Changes to a minibinder against a Polarella glacialis carrier domain

The surface covered by the binder was a mostly helical patch on a carrier domain-containing protein from Polarella glacialis. Two stretches of the target chain formed it, presenting methionine, leucine, alanine, valine and phenylalanine side chains among serines, aspartates and other polar residues. All structures and effects on binding described here were computed, and none was measured in an experiment.

Target sequence: MAEDAQTTPGTEVQASPAAPPAGPTLEQLIEQITDIAGTLVGDEVASETPLMDAGLDSLAAVEFQNMLAKDFQGTSMPSTMMFDFPTAKEIATHLSTQLKGVHR

Starting binder, 90 residues: SRRERLARRYWFVQYFAALLLDDLRNDPDADPELIREVREAIDEIDRAMRRGEMTEEGLQRYYDRAERFVERLPSNREEFAALLEEVRRR

Here is the predicted structure of the unmutated complex.
Amino acid sequence: MAEDAQTTPGTEVQASPAAPPAGPTLEQLIEQITDIAGTLVGDEVASETPLMDAGLDSLAAVEFQNMLAKDFQGTSMPSTMMFDFPTAKEIATHLSTQLKGVHR
Amino acid sequence: SRRERLARRYWFVQYFAALLLDDLRNDPDADPELIREVREAIDEIDRAMRRGEMTEEGLQRYYDRAERFVERLPSNREEFAALLEEVRRR
Repeated sequence: MAEDAQTTPGTEVQASPAAPPAGPTLEQLIEQITDIAGTLVGDEVASETPLMDAGLDSLAAVEFQNMLAKDFQGTSMPSTMMFDFPTAKEIATHLSTQLKGVHR
Repeated sequence: SRRERLARRYWFVQYFAALLLDDLRNDPDADPELIREVREAIDEIDRAMRRGEMTEEGLQRYYDRAERFVERLPSNREEFAALLEEVRRR
């Protein structure tokens, strides 16, 4: 019954030396995109609400796209993106795929 | 719904006009009259959307105006023409 209770396994083992992060997680992308959209709308933006329904007007959408292009250089952000990916979650998913697939 | 689809199309033709305005304001060769006309179209679309006065006929007229704006651009005409075609198809 006496387990080895001395230096018990585990609690001090902080993360092993993990490989460096390859890029942002989906959750980090969603947060970044909703923060940008929220700044332009002037209110919190839910990740699954279409941005046009969250109060992002067409002029603010141009600024939003410019801010994304600046933050995510090297990704494809055609102006049709607002049609195809109307929510922050959908935009983040699209970017996540490109950041992982473009890079080795 | 049909009503939601029409509202989405109004939003996107306004978005197209906003992209034109952004491009024109950064172009020293841009015609100030064209800039004024694009701003007016944006304001008209905004009023129609806020008042719930969106119609298929109005949408078609905004597409036609947007096409005429593209023909008067000093640069980037091919890029904006292609984008307008995509906007019209959606």

In the starting model, the binder's first helix lay across the patch. Its Arg8 and Trp11 met target Met52, its Gln14 and Ala18 faced target Ser58 and Leu59, and its Tyr15, Leu19 and Asp22 gathered around target Val62. Phe12, on the same helix, reached the second stretch of the target, Ser79 to Asp84, which also met the binder's fourth helix and terminal Arg90.

1. The Q14A mutant was predicted to bind more strongly than the starting design. Gln14, on the binder's first helix, had rested against target Ser58 and hydrogen bonded to it, whereas alanine only grazed the serine. Nearby, binder Tyr15 gained contact with target Phe83, and binder Phe12 lost contact with target Met82. The hydrogen bond was apparently dispensable, and a smaller side chain may have let the helix settle more comfortably over the serine. This mutant became the best design so far.

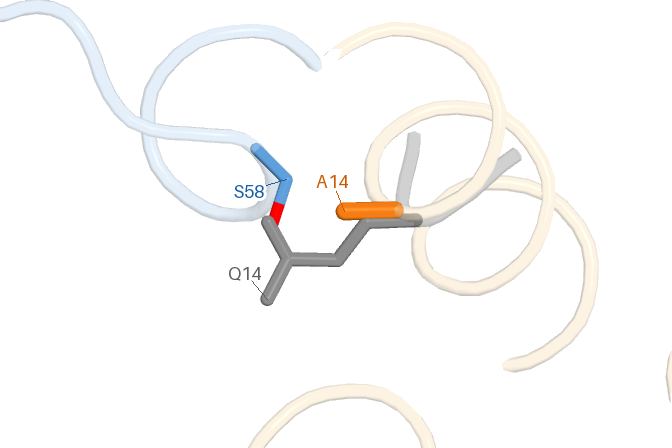
The Q14A change beside target Ser58, with the old side chain in gray, the new one in orange and the target in blue. In every panel, a dashed line is a polar contact in that particular model; a bond that most other predictions lack is treated as absent in the text.

2. The Y15R mutant lost a great deal of predicted affinity relative to the best design so far. Binder Tyr15 had lain against target Ala61, Val62, Met82 and Phe83 while hydrogen bonding to target Gln65. Arginine kept that bond and added one to the backbone of target Ser79, and binder Asp46 gained one to target Ser58, but the contacts with the valine and phenylalanine disappeared. Extra polar bonds seemingly could not replace a ring spanning the hydrophobic residues of both target stretches. The tyrosine stayed.

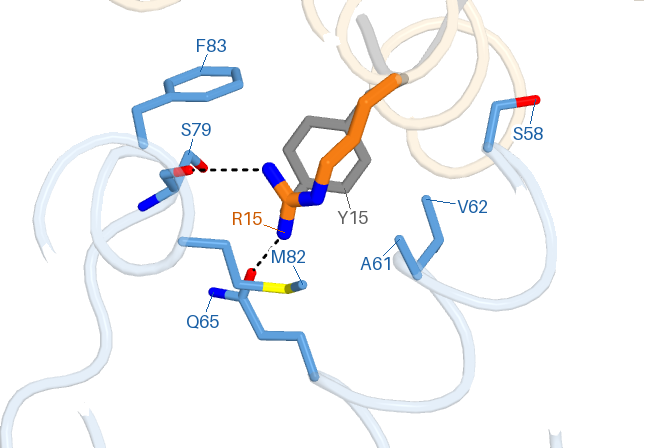
The Y15R change among target Ala61, Val62, Gln65, Ser79, Met82 and Phe83.

3. Judged against the best design so far, the W11I mutant's modelled hold on the target was far looser. Binder Trp11 had covered target Met52, Asp57 and Ala61 and donated a hydrogen bond to the backbone of target Leu56, in a loop. Isoleucine reached only the methionine, and binder Arg8 lost its own contact with that residue. A short, branched side chain has neither the breadth of an indole nor its NH group, which likely explained the loss. The change was dropped.

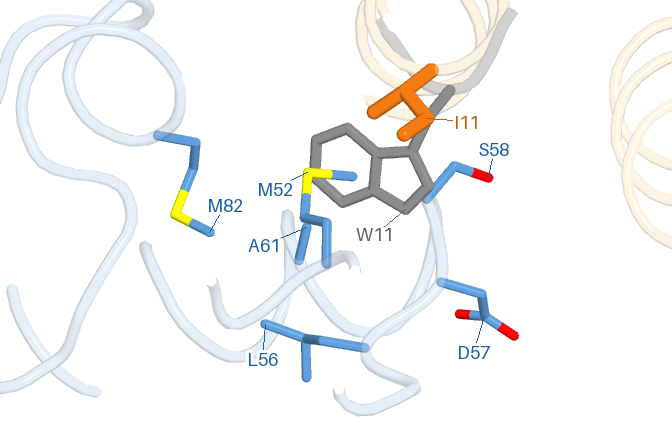
The W11I change with target Met52, Leu56, Asp57 and Ala61.

4. Together, R8M, F12D, A14Y and L19I made the binder's predicted binding much worse. These positions on the first helix had faced target Met52, Phe83, Ser58 and Val62, respectively. The mutant could not be placed reliably on the target, so there were no new contacts to interpret. A carboxylate beside a phenylalanine ring and a bulky tyrosine where alanine had helped were both plausible liabilities, but no single change could be blamed. None was kept.

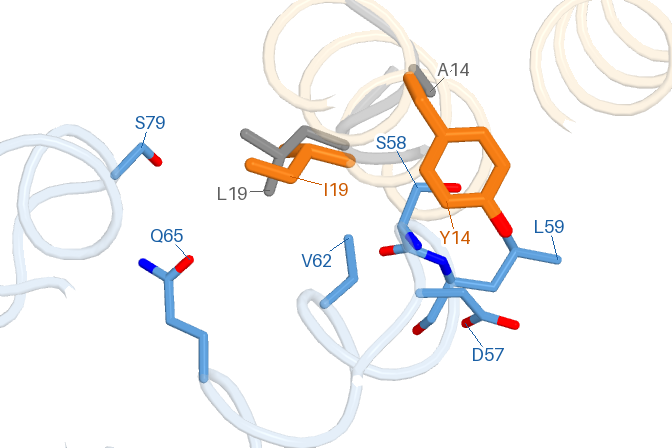
The L19I and A14Y changes, with the mutant laid onto the earlier design's pose, near target Ser58, Leu59 and Val62.

5. The computed consequence of W11Q, F12Y, E86Q and R90A was greatly weakened binding. Binder Gln11 only brushed target Met52 and Asp53, without the tryptophan's backbone hydrogen bond, and binder Arg8 again left the methionine. Binder Tyr12 still met target Phe83. On the binder's fourth helix, Gln86 made only a glancing contact with target Thr80, while Ala90 gave up both the arginine's contact with target Phe83 and its salt bridge to target Asp84. Contacts thinned on both stretches of the target, so the cost could not be apportioned, and the set was discarded.

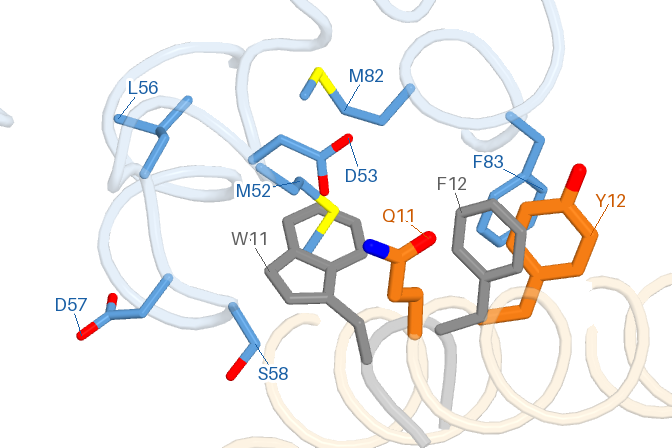
The W11Q and F12Y changes with target Met52, Asp53, Leu56 and Phe83.

6. The D22H mutant was expected to bind about as strongly as the best design so far. Binder Asp22, further along the first helix, had leaned on target Val62. Histidine did the same and added a hydrogen bond to target Asn66. A bond at the rim of an interface competes with water, which may be why it brought no clear benefit. The aspartate was retained.

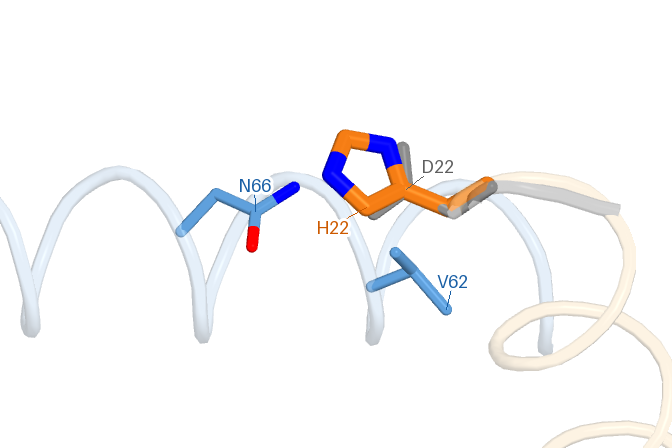
The D22H change beside target Val62 and Asn66.

7. The mutant carrying W11R, F12Y, L19E and R90Q suffered a large drop in predicted affinity. Binder Arg11 kept target Met52 and formed a salt bridge with target Asp53, but lost the tryptophan's other contacts, and binder Arg8 came away from the methionine. Binder Glu19 put a charge against target Val62, and binder Gln90 stayed on target Phe83 without the salt bridge to target Asp84. There were gains too, including hydrogen bonds from binder Tyr12 and Tyr15 to the target backbone at Met82 and Ser79, respectively. These evidently did not offset the losses, and nothing was carried forward.

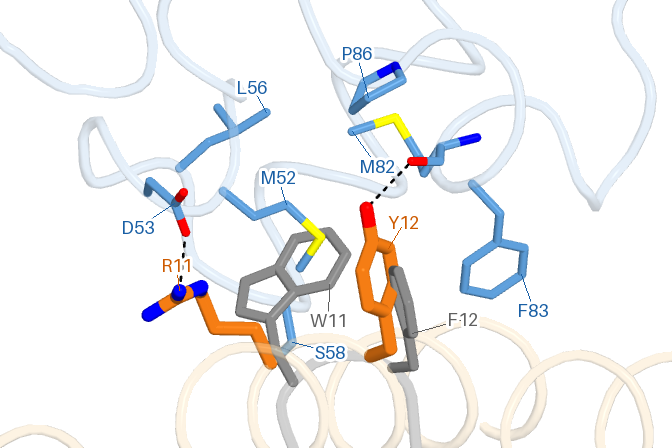
The W11R and F12Y changes with target Met52, Asp53, Met82 and Phe83.

8. With W11R alone, the modelled grip on the target was far looser than that of the best design so far. Arginine again touched target Met52 and paired with target Asp53, at the expense of the contacts with target Asp57 and Ala61 and the bond to the target's Leu56 backbone. Binder Arg8 also lost the methionine. This change was thus sufficient for a large loss without its companions from the previous mutant, suggesting that a salt bridge was a poor exchange for the fit of the indole. The tryptophan remained.

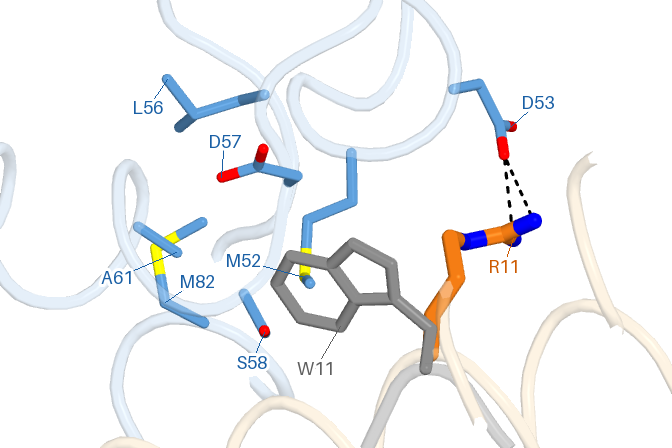
The W11R change with target Met52, Asp53, Leu56, Asp57 and Ala61.

9. Combining A7N, Y15M, I42G and R90N was predicted to make the binder bind far less well. Binder position 7 stayed at the fringe of target Met52. Binder Met15 lay against target Ala61, Gln65 and Met82, but lacked the tyrosine's hydrogen bond and its reach to target Val62 and Phe83. On the binder's second helix, Gly42 removed the side chain that had covered target Leu59, and binder Asn90 kept target Phe83 but lost the salt bridge. Binder Trp11 and Phe12 both picked up target Met82. Any of the losses could have contributed, and the changes were set aside.

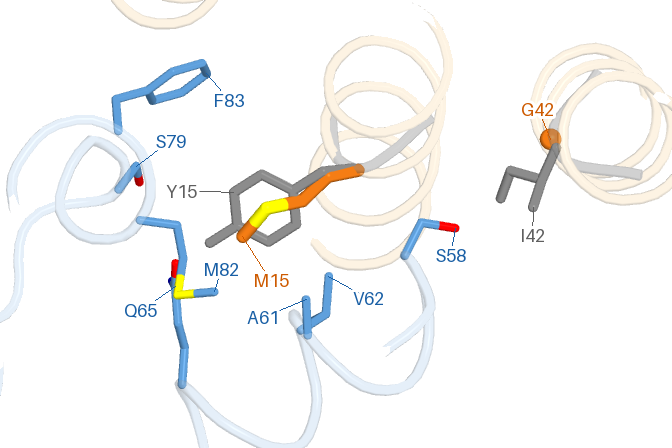
The Y15M and I42G changes with target Ala61, Val62, Gln65, Met82 and Phe83.

10. The predicted result of W11M was weakened binding. Of the tryptophan's partners, methionine kept only target Met52, which binder Arg8 once more released, while binder Asp22 gained a hydrogen bond to target Asn66. The penalty was milder than with isoleucine or arginine, perhaps because a flexible, uncharged chain adapted better to the surface. Even so, hydrophobicity alone did not seem to be enough here, and the change was not kept.

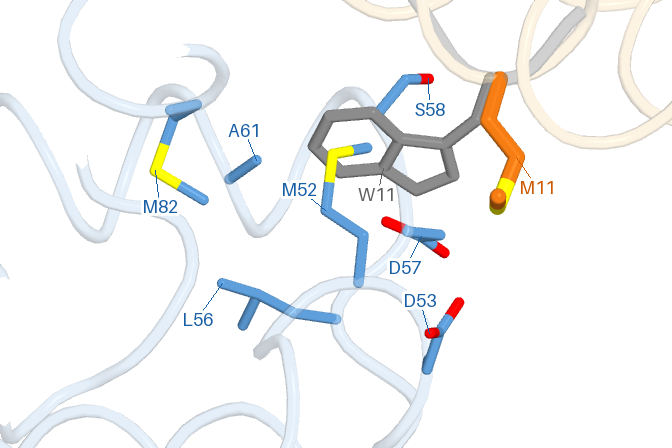
The W11M change with target Met52, Leu56, Asp57 and Ala61.

11. The A18F mutant was predicted to bind far less strongly. Binder Ala18 had sat directly against target Ser58 and Leu59, and phenylalanine met the same residues. Elsewhere, binder Trp11 gained contact with target Ser58 and binder Tyr15 bonded to the backbone of target Ser79, while binder Asp22 came off target Val62. The pattern suggested that the ring was too large for the gap and shifted the helix. The alanine stayed.

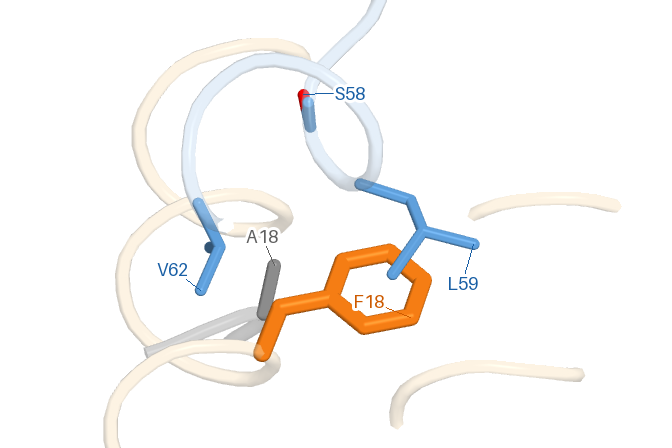
The A18F change against target Ser58, Leu59 and Val62.

12. The A18L mutant lost much of its computed affinity. Leucine kept the alanine's contacts with target Ser58 and Leu59 and extended to target Val62, but binder Leu19 and Asp22 both lost that valine. Binder Trp11 again gained contact with the serine. Since aromatic and aliphatic replacements fared alike, bulk was the likely problem at this point of close approach. This change was also dropped.

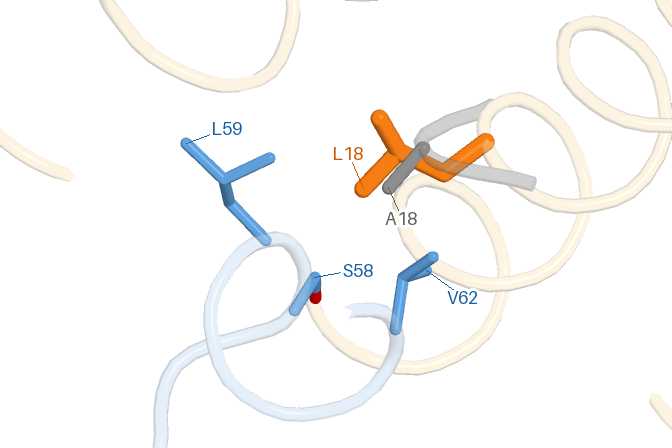
The A18L change against target Ser58, Leu59 and Val62.

13. Compared with the best design so far, the D22A mutant's predicted hold was neither appreciably firmer nor looser. Alanine at binder position 22 scarcely reached target Val62, on which the aspartate had rested. Taken with the histidine mutant, this suggested a tolerant position where neither the negative charge nor the contact mattered much. The change was not adopted.

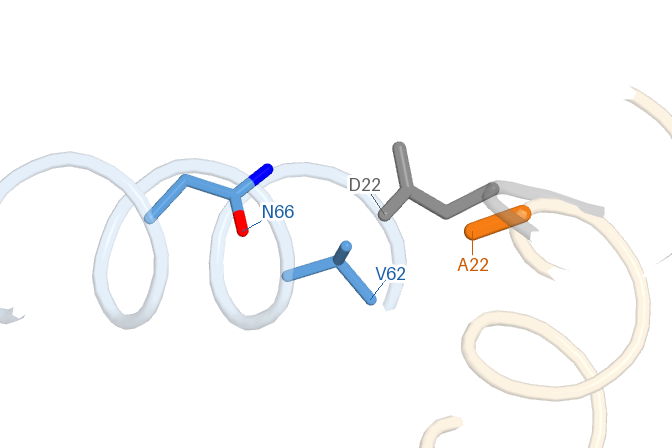
The D22A change beside target Val62 and Asn66.

14. R8Q made the binder bind the target better in the prediction. Glutamine, early in the first helix, lay against target Met52 as arginine had. The other differences looked unfavorable, if anything: binder Trp11 lost contact with target Asp57, and binder Asp46 came close to that same negatively charged residue. A neutral side chain may have suited the methionine better, but the contacts did not explain the gain. R8Q joined Q14A in the best design so far.

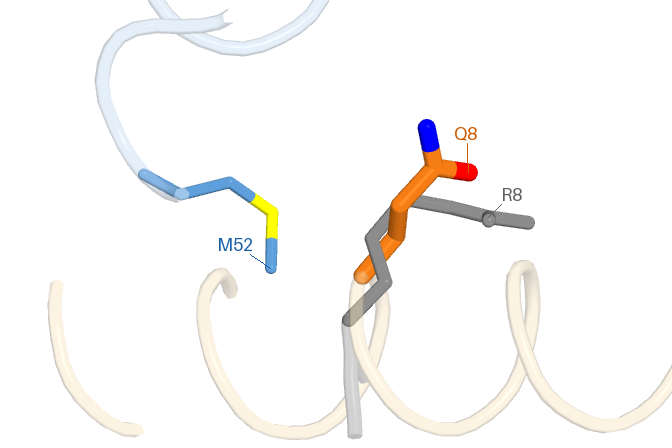
The R8Q change beside target Met52.

15. The modelled consequence of F12Y, D22Q, D46E and M49R was strengthened binding. On the second helix, binder Asp46 had hydrogen bonded to target Ser58 while sitting near target Asp57. The longer glutamate bonded to both the side chain and the backbone of the serine, and the close approach of like charges was gone. Binder Gln22 kept target Val62 and added a hydrogen bond to target Asn66. Binder Tyr12 preserved the contact with target Phe83, and binder Arg49, like the methionine before it, only skimmed target Met52. The glutamate offered an attractive explanation, but no mutant isolated it. All four changes were carried forward.

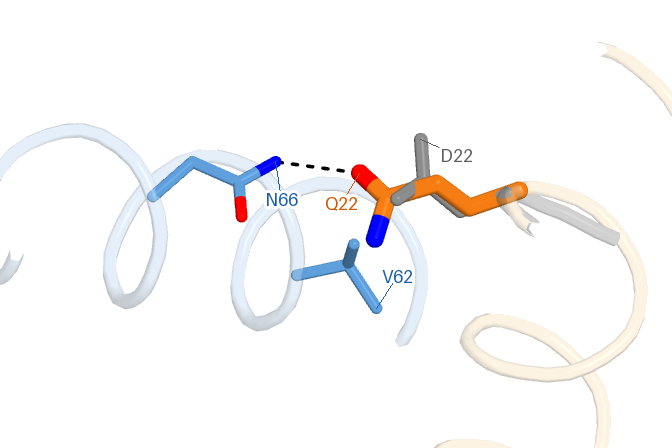
The D22Q change beside target Val62 and Asn66.

16. The R49I mutant was predicted to bind about as strongly as the best design so far. Binder Arg49 had been in marginal contact with target Met52, and isoleucine made no lasting contact with the target. Binder Trp11 also lost a contact with target Met82, at no evident cost. Position 49 appeared too peripheral to matter much, and the arginine was kept.

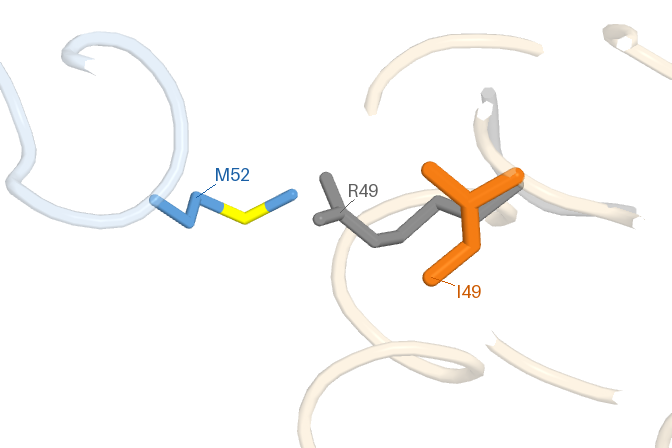
The R49I change near target Met52.

The best design overall was mutant 15, which carried R8Q, F12Y, Q14A, D22Q, D46E and M49R. It was predicted to bind far better than the starting design, and its interface was modelled with confidence.

Final sequence: SRRERLAQRYWYVAYFAALLLQDLRNDPDADPELIREVREAIDEIERARRRGEMTEEGLQRYYDRAERFVERLPSNREEFAALLEEVRRR

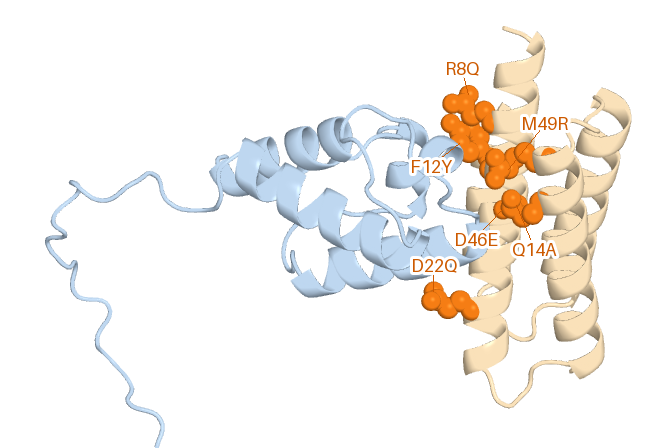
The whole final complex, with the target in pale blue, the binder in pale orange and the side chains that differ from the start as orange spheres.

Against this target, the predictions favored two large aromatic residues on the binder's first helix, each combining broad packing with a hydrogen bond. Binder Trp11 covered target Met52, Ala61 and Met82 and bonded to the backbone of target Leu56, while binder Tyr15 spanned target Ala61, Val62, Met82 and Phe83 and bonded to target Gln65. Every mutant that replaced either fared worse, even when it gained a salt bridge or new hydrogen bonds. Opposite target Ser58 and Leu59, the predictions favored alanine at binder positions 14 and 18, with bulk at 18 especially to be avoided. At binder position 8 they preferred glutamine to arginine.

The supporting positions were less certain, because they changed only in combination. The favored design had hydrophobic Leu19 and Ile42 against target Val62 and Leu59, an aromatic residue at 12 against target Phe83, Glu46 bonded to target Ser58, and Arg90 paired with target Asp84. Binder positions 22 and 49 accepted quite different side chains with little predicted effect on binding.